# Nanobody designs against the regulatory protein RecX

Target, RecX from Planctomycetota (possibly a single domain): MSQNRSAHQDRIIKNYYKNRDAIGVQKAMESVTELYFAEGKKRETLWKRLCSHLEKAGFSEAQIKHLREQDDPALVAEALNKFA

Starting nanobody: EVQLVESGGGLVQAGGSLRLFCAASGFALSNYLVAWLRQAPGKRREWVAYITKSGTTEYADSVRDRFTISRDNAKNTVSLQMNSLKPEDTAIYFCAAVAAQWSTVRGRLELIVHWGQGTQVTVSS

Predicted starting complex, target first:
């Protein structure tokens, strides 16, 4: 069962990279893990980077503004899953 | 079964050094960003440093150039070398790990977070 899910995971990852903005989605996920703990100026820099990646991944300006206002990396991860 | 356990804390004189270790059991740290955070008496928990799964390191300004985070994936550990310690470094130090991983139960990518219990560091003047 887990082997089938691993192949499924690989297919999902490949589909993200085939989308117009697959690089943006990958970069967004990487930024989310850094953002989880970062504080102060580093957190602000990471948010700017994440917002750029979300735009490239196809998120609307309104969606990005909402996520930025919530300032919660777990909600960003959830939004990325729904986008796929 | 899944655990992060900190060790290496203790009492040290100002100007001294300590090395903290964070050891994982039940999962592999190699796929995780690992961070150290600390909480001093009467203060909120604050970020100290992190190391990404690729080895990129970042530090809070208050510890930059004094602390060094490193990982040893073969031993499934992350360490924090703390040099030139000051009394204001006195705190409980926590290790934490975060990754975006596929959840078999939910069939989707999830943000998985693990926390250690903390280890006390006390710096006397």
């Amino acid at each position: 069962m887990s082997q089938n899910r691993s192949a499924h995971q690989d297919r999902i990852i490949k589909n993200y990279y085939k989308n117009r903005d697959a690089i943006g989605v990958q970069k967004a996920m990487e930024s989310v893990t850094e953002l989880y703990f970062a504080e102060g100026k580093k957190r602000e820099t990471l948010w700017k980077r994440l917002c750029s990646h979300l735009e490239k991944a196809g998120f609307s300006e309104a969606q990005i503004k909402h996520l930025r206002e919530q300032d919660d990396p777990a909600l960003v991860a959830e939004a990325l899953n729904k986008f796929a | 079964e899944v655990q992060l356990v900190e060790s290496g804390g203790g009492l040290v004189q100002a100007g001294g050094s300590l090395r903290l270790f964070c050891a994982a059991s039940g999962f592999a740290l190699s796929n995780y960003l690992v961070a150290w955070l600390r909480q001093a008496p009467g203060k909120r928990r604050e970020w100290v440093a992190y190391i990404t799964k690729s080895g990129t390191t970042e530090y809070a300004d208050s510890v930059r150039d004094r602390f060094t985070i490193s990982r040893d994936n073969a031993k499934n550990t992350v360490s924090l070398q703390m040099n030139s310690l000051k009394p204001e470094d006195t705190a409980i130090y926590f290790c934490a790990a975060v990754a975006a991983q596929w959840s078999t139960v939910r069939g989707r990518l999830e943000l998985i977070v693990h926390w250690g219990q903390g280890t006390q560091v006390t710096v006397s003047s």

The site was a mostly helical surface around target F37, which was surrounded by binder L33, A35, L37, W47, A96, V98 and W115. CDR2 met target E34 and K42, while CDR3 covered target M29, V32, Y36, A74 and A77 and reached E78 and N81. Numbering is sequential along each chain and follows no antibody scheme. All complexes were modeled, so the binding outcomes are predictions rather than measurements. Each design changed the best binder so far, called the parent sequence.

1. A35I enlarged a CDR1 alanine that lay against target F37. The design ranked far worse than the parent sequence and was dropped. It could not be placed reliably on the target, leaving no new contacts to inspect. Possibly a side chain branched at its β-carbon was hard to fit among the residues around that ring.

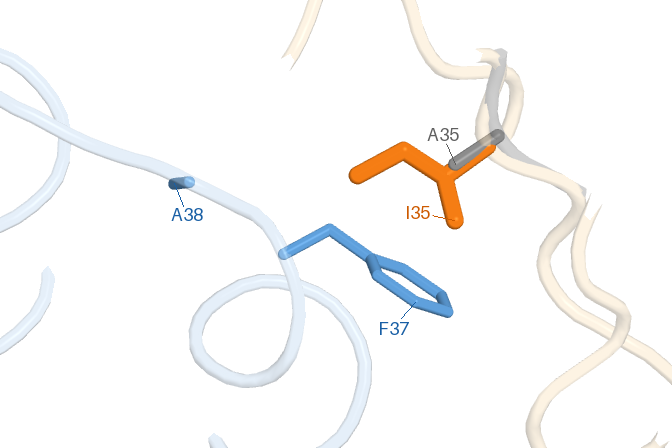
A35I laid onto the parent's pose, with the old side chain gray, the new one orange and target F37 and A38 blue. The close-ups each come from a single predicted structure, whose polar contacts are dashed; the text goes by what most predictions agree on, which may be fewer bonds.

2. R108K and L111N changed two CDR3 residues: the arginine had formed a salt bridge with target E78, and the leucine had rested on target V32, Y36, A74 and A77. Predicted affinity fell steeply, and neither change was kept. No dependable binding geometry emerged. A polar amide on that largely nonpolar patch is a plausible cause, though the lysine may have contributed.

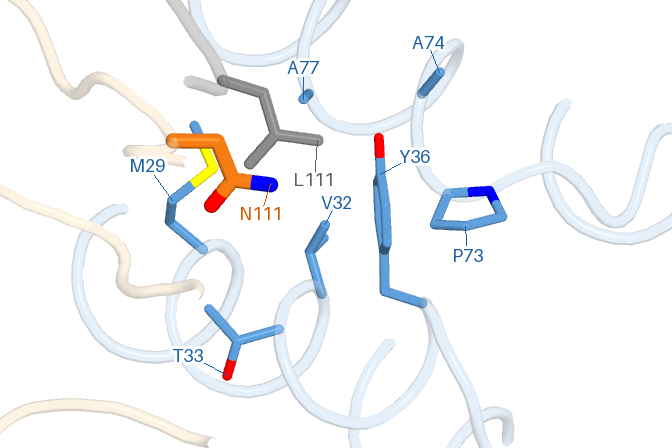
L111N with target M29, V32, T33, Y36, P73, A74 and A77.

3. A100V replaced a CDR3 alanine that only grazed target M29 and T33. This design was predicted to bind better and became the parent sequence. The valine packed against target M29, V32 and A77, probably filling hydrophobic space between the helices that alanine left open. Binder W102 and L109 gained contacts with target A84 and L80, respectively, while binder L111 left target V32.

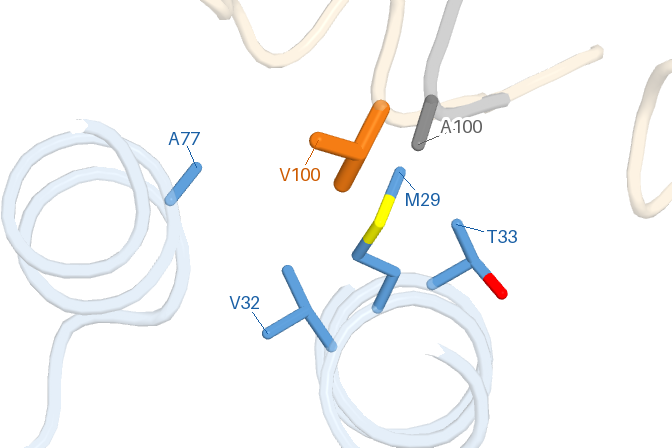
A100V with target M29, V32, T33 and A77.

4. W102Y, L109W and L111F were made together in CDR3. W102 had touched target H8, R11 and A84; L109, target L80 and N81; and L111, target Y36 and A74. The calculation disfavored the combination, which was set aside. Y102 found no stable partner, W109 lay on target V25, Q26 and M29 while keeping the backbone hydrogen bond to N81, and F111 traded target A74 for V32. The new packing apparently did not repay what was lost.

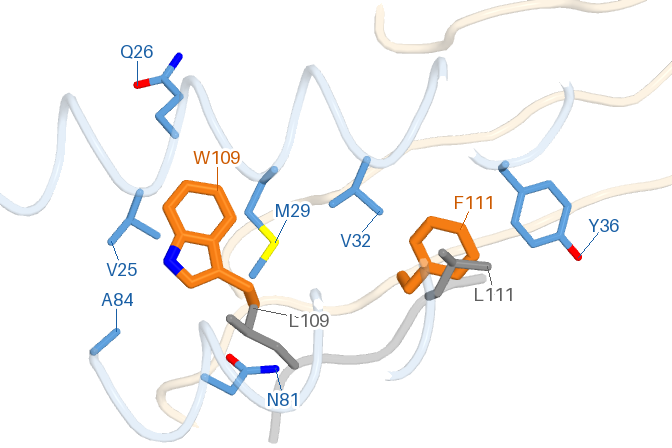
L109W and L111F with target V25, Q26, M29, V32, Y36, N81 and A84.

5. T56R altered a CDR2 threonine with no lasting target contact, and A99G a CDR3 alanine that brushed target T33. Predicted affinity rose, and both were carried forward. R56 formed a salt bridge with target E34, although it also approached the like charge of target R49. Binder T52 and S54 gained hydrogen bonds to target E30, and G99 still only brushed target T33. Either the polar network or glycine's backbone freedom could have helped.

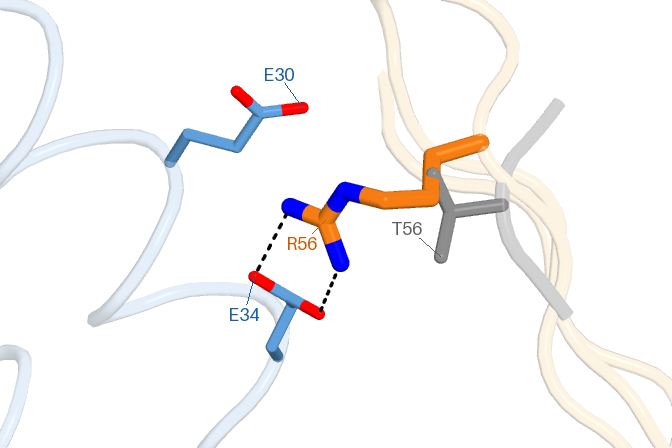
T56R with target E30 and E34.

6. T57I in CDR2 was combined with V98A and E110I in CDR3. T57 had no regular partner, V98 sat on target T33, Y36 and F37, and E110 skimmed target A77. The design ranked better and became the parent sequence. A98 retained target T33 and F37, I57 remained out of contact, and I110 skimmed target A77 and E78. Binder R106 gained a salt bridge to target E78, and binder L111 regained target V32. Removing a negative charge near target E78 may have helped, but no change was tested alone.

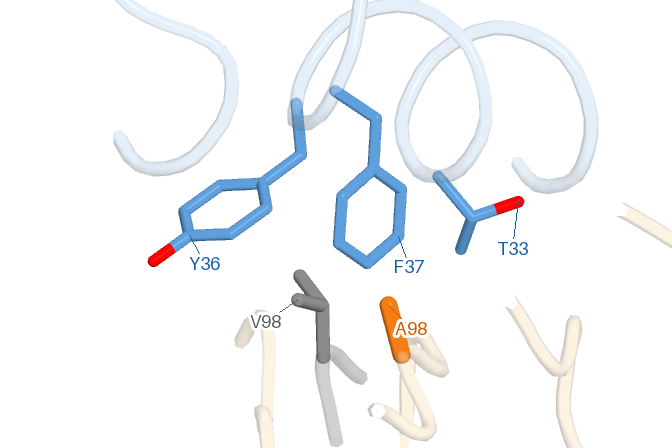
V98A with target T33, Y36 and F37.

7. G99A, G107K and I110E all lay in CDR3, where G99 lightly touched target T33, G107 made no consistent contact, and I110 grazed target A77 and E78. The result was predicted to bind worse, so the parent sequence stood. The new residues also made little contact, but the bridge from binder R106 to target E78 disappeared. The restored glutamate may have competed for the arginine or repelled target E78; replacing the glycines could also have strained the loop.

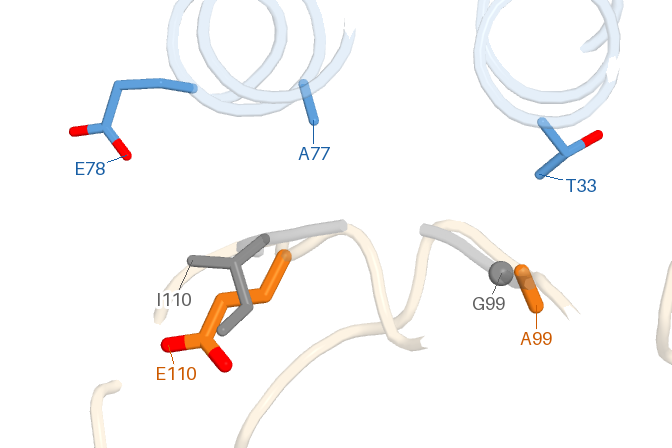
I110E and G99A with target T33, A77 and E78.

8. R56D, G99A and V113S replaced an arginine paired with target E30 and E34, the glycine beside target T33, and a CDR3 valine lying on target Y36. Predicted affinity fell, and the changes were discarded. D56 held no contact, as might be expected of an acid near glutamates, while S113 hydrogen-bonded to target Y36. A99 remained marginal, yet binder R106 again lost target E78. Sharing G99A with design 7 casts suspicion on that change without isolating it.

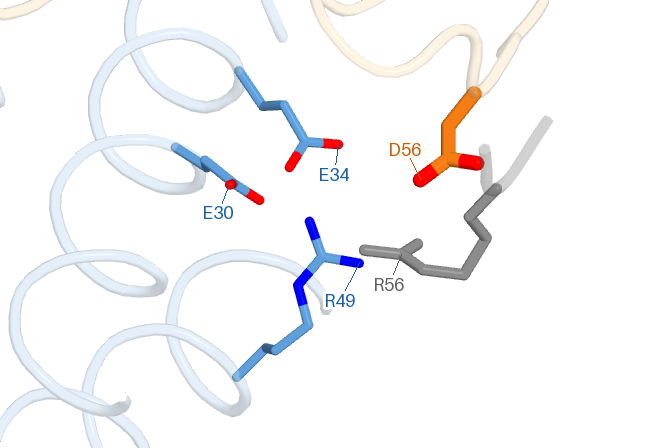
R56D with target E30, E34 and R49.

9. V100I added a carbon to the valine seated among target M29, V32 and A77. The ranking was essentially unchanged, and valine stayed. Isoleucine touched the same residues, suggesting that the hollow had room for slightly more bulk but offered little in return.

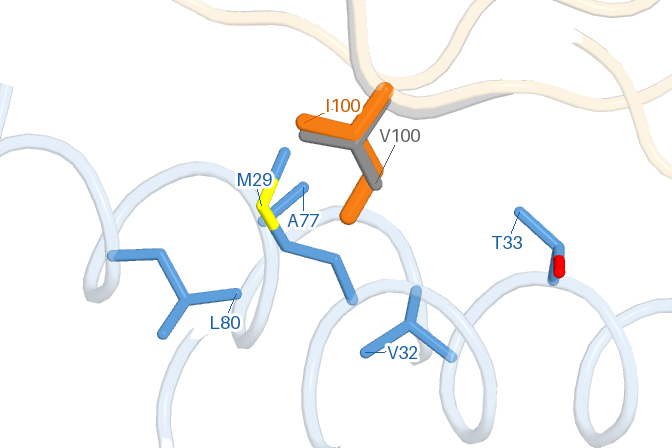
V100I with target M29, V32, T33, A77 and L80.

10. A35M lengthened the CDR1 alanine against target F37. Predicted affinity held about level, and the parent sequence was retained. Methionine packed on the ring, while binder L37 lost its contact there and binder E58 lost its salt bridge to target K42. Compared with A35I, this suggests that shape mattered more than volume, since a flexible, unbranched chain can bend where isoleucine cannot, although the parents differed.

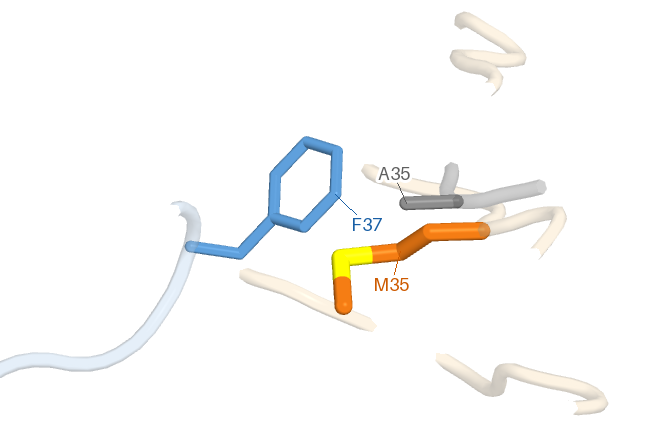
A35M with target F37.

11. V100F, R106A and L109H changed CDR3 residues that had respectively packed on target M29, V32 and A77, paired with target E78, and made a backbone hydrogen bond to target N81. The design was strongly disfavored by the calculation and went no further. F100 added target T33, and H109 kept the backbone bond and touched target M29. Both A106 and the unchanged binder R108, however, lacked a bridge to target E78. Lost charge pairing, crowding by the phenyl ring, or both could explain the drop.

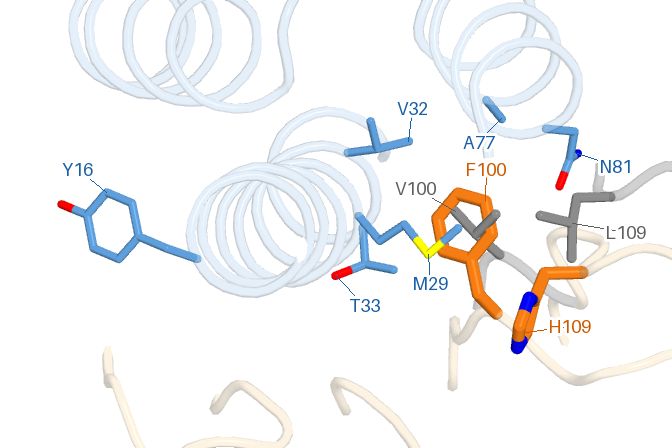
V100F and L109H with target Y16, M29, V32, T33, A77 and N81.

12. K53A shortened a CDR2 lysine in glancing contact with target E30. It was predicted to bind about as well as the parent sequence and was not adopted. Alanine made similarly faint contact, so the lysine's charge had probably contributed little.

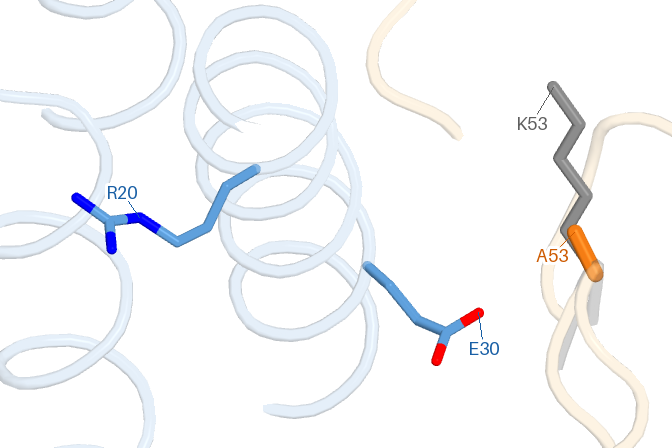
K53A with target R20 and E30.

13. R56T, L111F and I112P replaced the arginine bridging target E30 and E34, the leucine on target V32, Y36, P73 and A74, and a CDR3 isoleucine without a stable partner. This design ranked far worse and was dropped. Neither T56 nor P112 engaged the target, and F111 reached only target T33 and Y36. Binder W47 and Y50 also came away from target K42. The ring may have fitted the leucine's site poorly, and proline may have distorted the loop.

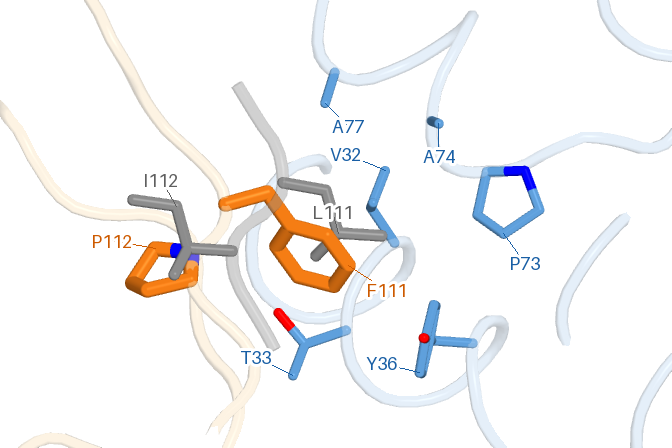
L111F and I112P with target V32, T33, Y36, P73, A74 and A77.

14. V100L and L111F enlarged the valine on target M29, V32 and A77 and the leucine on target V32, Y36, P73 and A74. Predicted affinity fell, leaving the parent sequence in place. L100 kept the same partners, but F111 again lay on target T33 and Y36. The nanobody shifted, separating binder A96 from target F37. The added bulk may have been too much for this shared patch. Every design containing L111F was disfavored, though it always came with other changes.

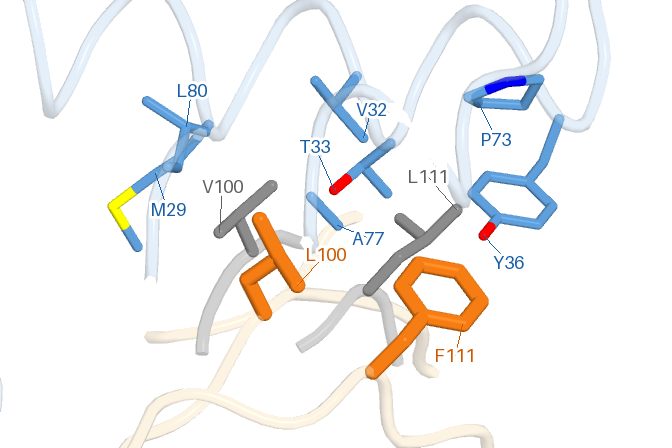
V100L and L111F with target M29, V32, T33, Y36, P73, A77 and L80.

15. A28T changed a CDR1 alanine that made no sustained contact with the target. The calculation was indifferent, and alanine remained. Threonine made no contact either, consistent with a position outside the interface.

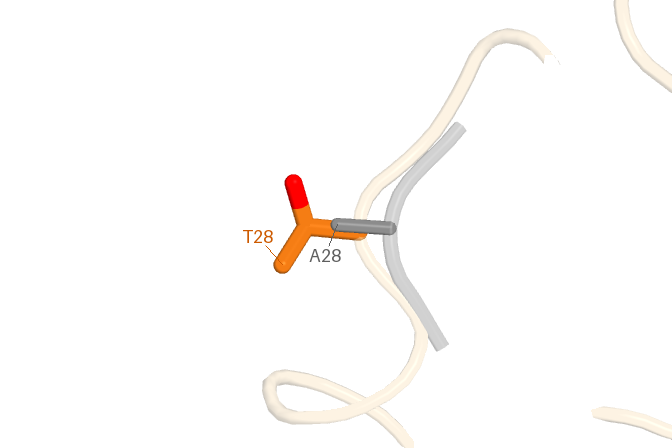
A28T, with no target residue near enough to be drawn.

16. R56T alone removed the arginine that paired with target E30 and E34 and lay near target R49. Predicted affinity scarcely moved, and the parent sequence was kept. Threonine had no stable contact, so the salt bridges seem to have brought little net benefit, perhaps offset by desolvation and repulsion from target R49. This points indirectly to A99G for the gain in design 5, and to the CDR3 changes for the loss in design 13.

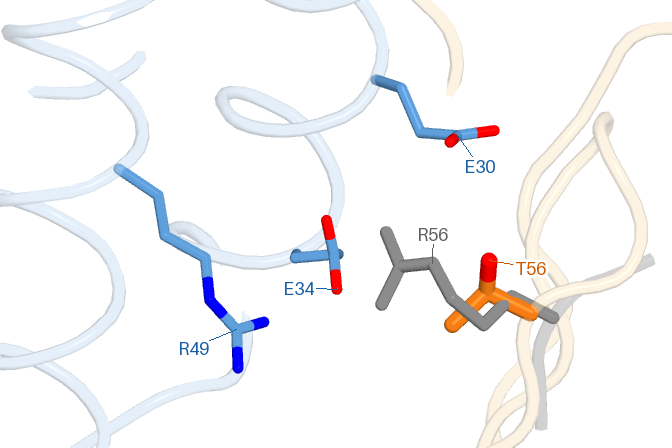
R56T with target E30, E34 and R49.

The best overall was design 6, carrying T56R, T57I, V98A, A99G, V100 from the change A100V, and E110I. It ranked far better than the starting nanobody, and its interface was predicted with confidence.

Final sequence: EVQLVESGGGLVQAGGSLRLFCAASGFALSNYLVAWLRQAPGKRREWVAYITKSGRIEYADSVRDRFTISRDNAKNTVSLQMNSLKPEDTAIYFCAAAGVQWSTVRGRLILIVHWGQGTQVTVSS

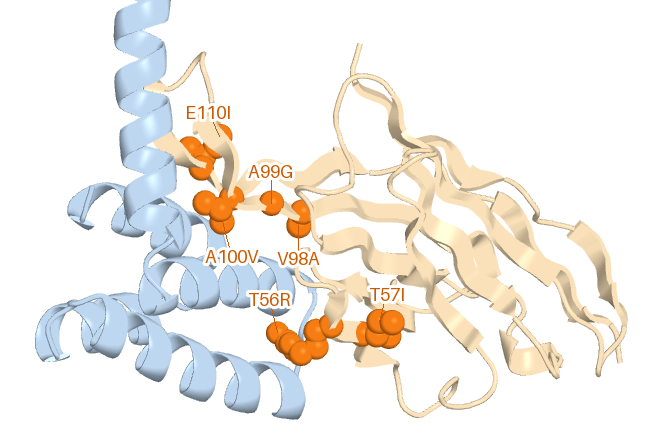
The final complex, with the target pale blue, the binder pale orange and the side chains that differ from the start as orange spheres.

The predictions favor a binder that encloses target F37 with nonpolar side chains, here L33, A35, L37, A96, A98 and W115, and covers the neighboring patch with medium-sized aliphatic ones. That means valine or isoleucine at binder position 100 against target M29, V32 and A77, the only gain traced to a single change, and leucine at 111 against target V32, Y36, P73 and A74. Around this core, the favored model has hydrogen bonds from binder Y50, T52 and S54 to target E30 and E34, and salt bridges from binder R106 and R108 to target E78. Positive charge at binder 53 or 56 appears dispensable.

The predictions argue most directly against isoleucine at binder 35, where alanine or methionine was tolerated. On the weaker evidence of combined changes, they favor keeping glycine at binder 99 and avoiding asparagine or phenylalanine at 111, an acid at 110, an aromatic ring at 100, proline at 112, and loss of the salt bridges to target E78.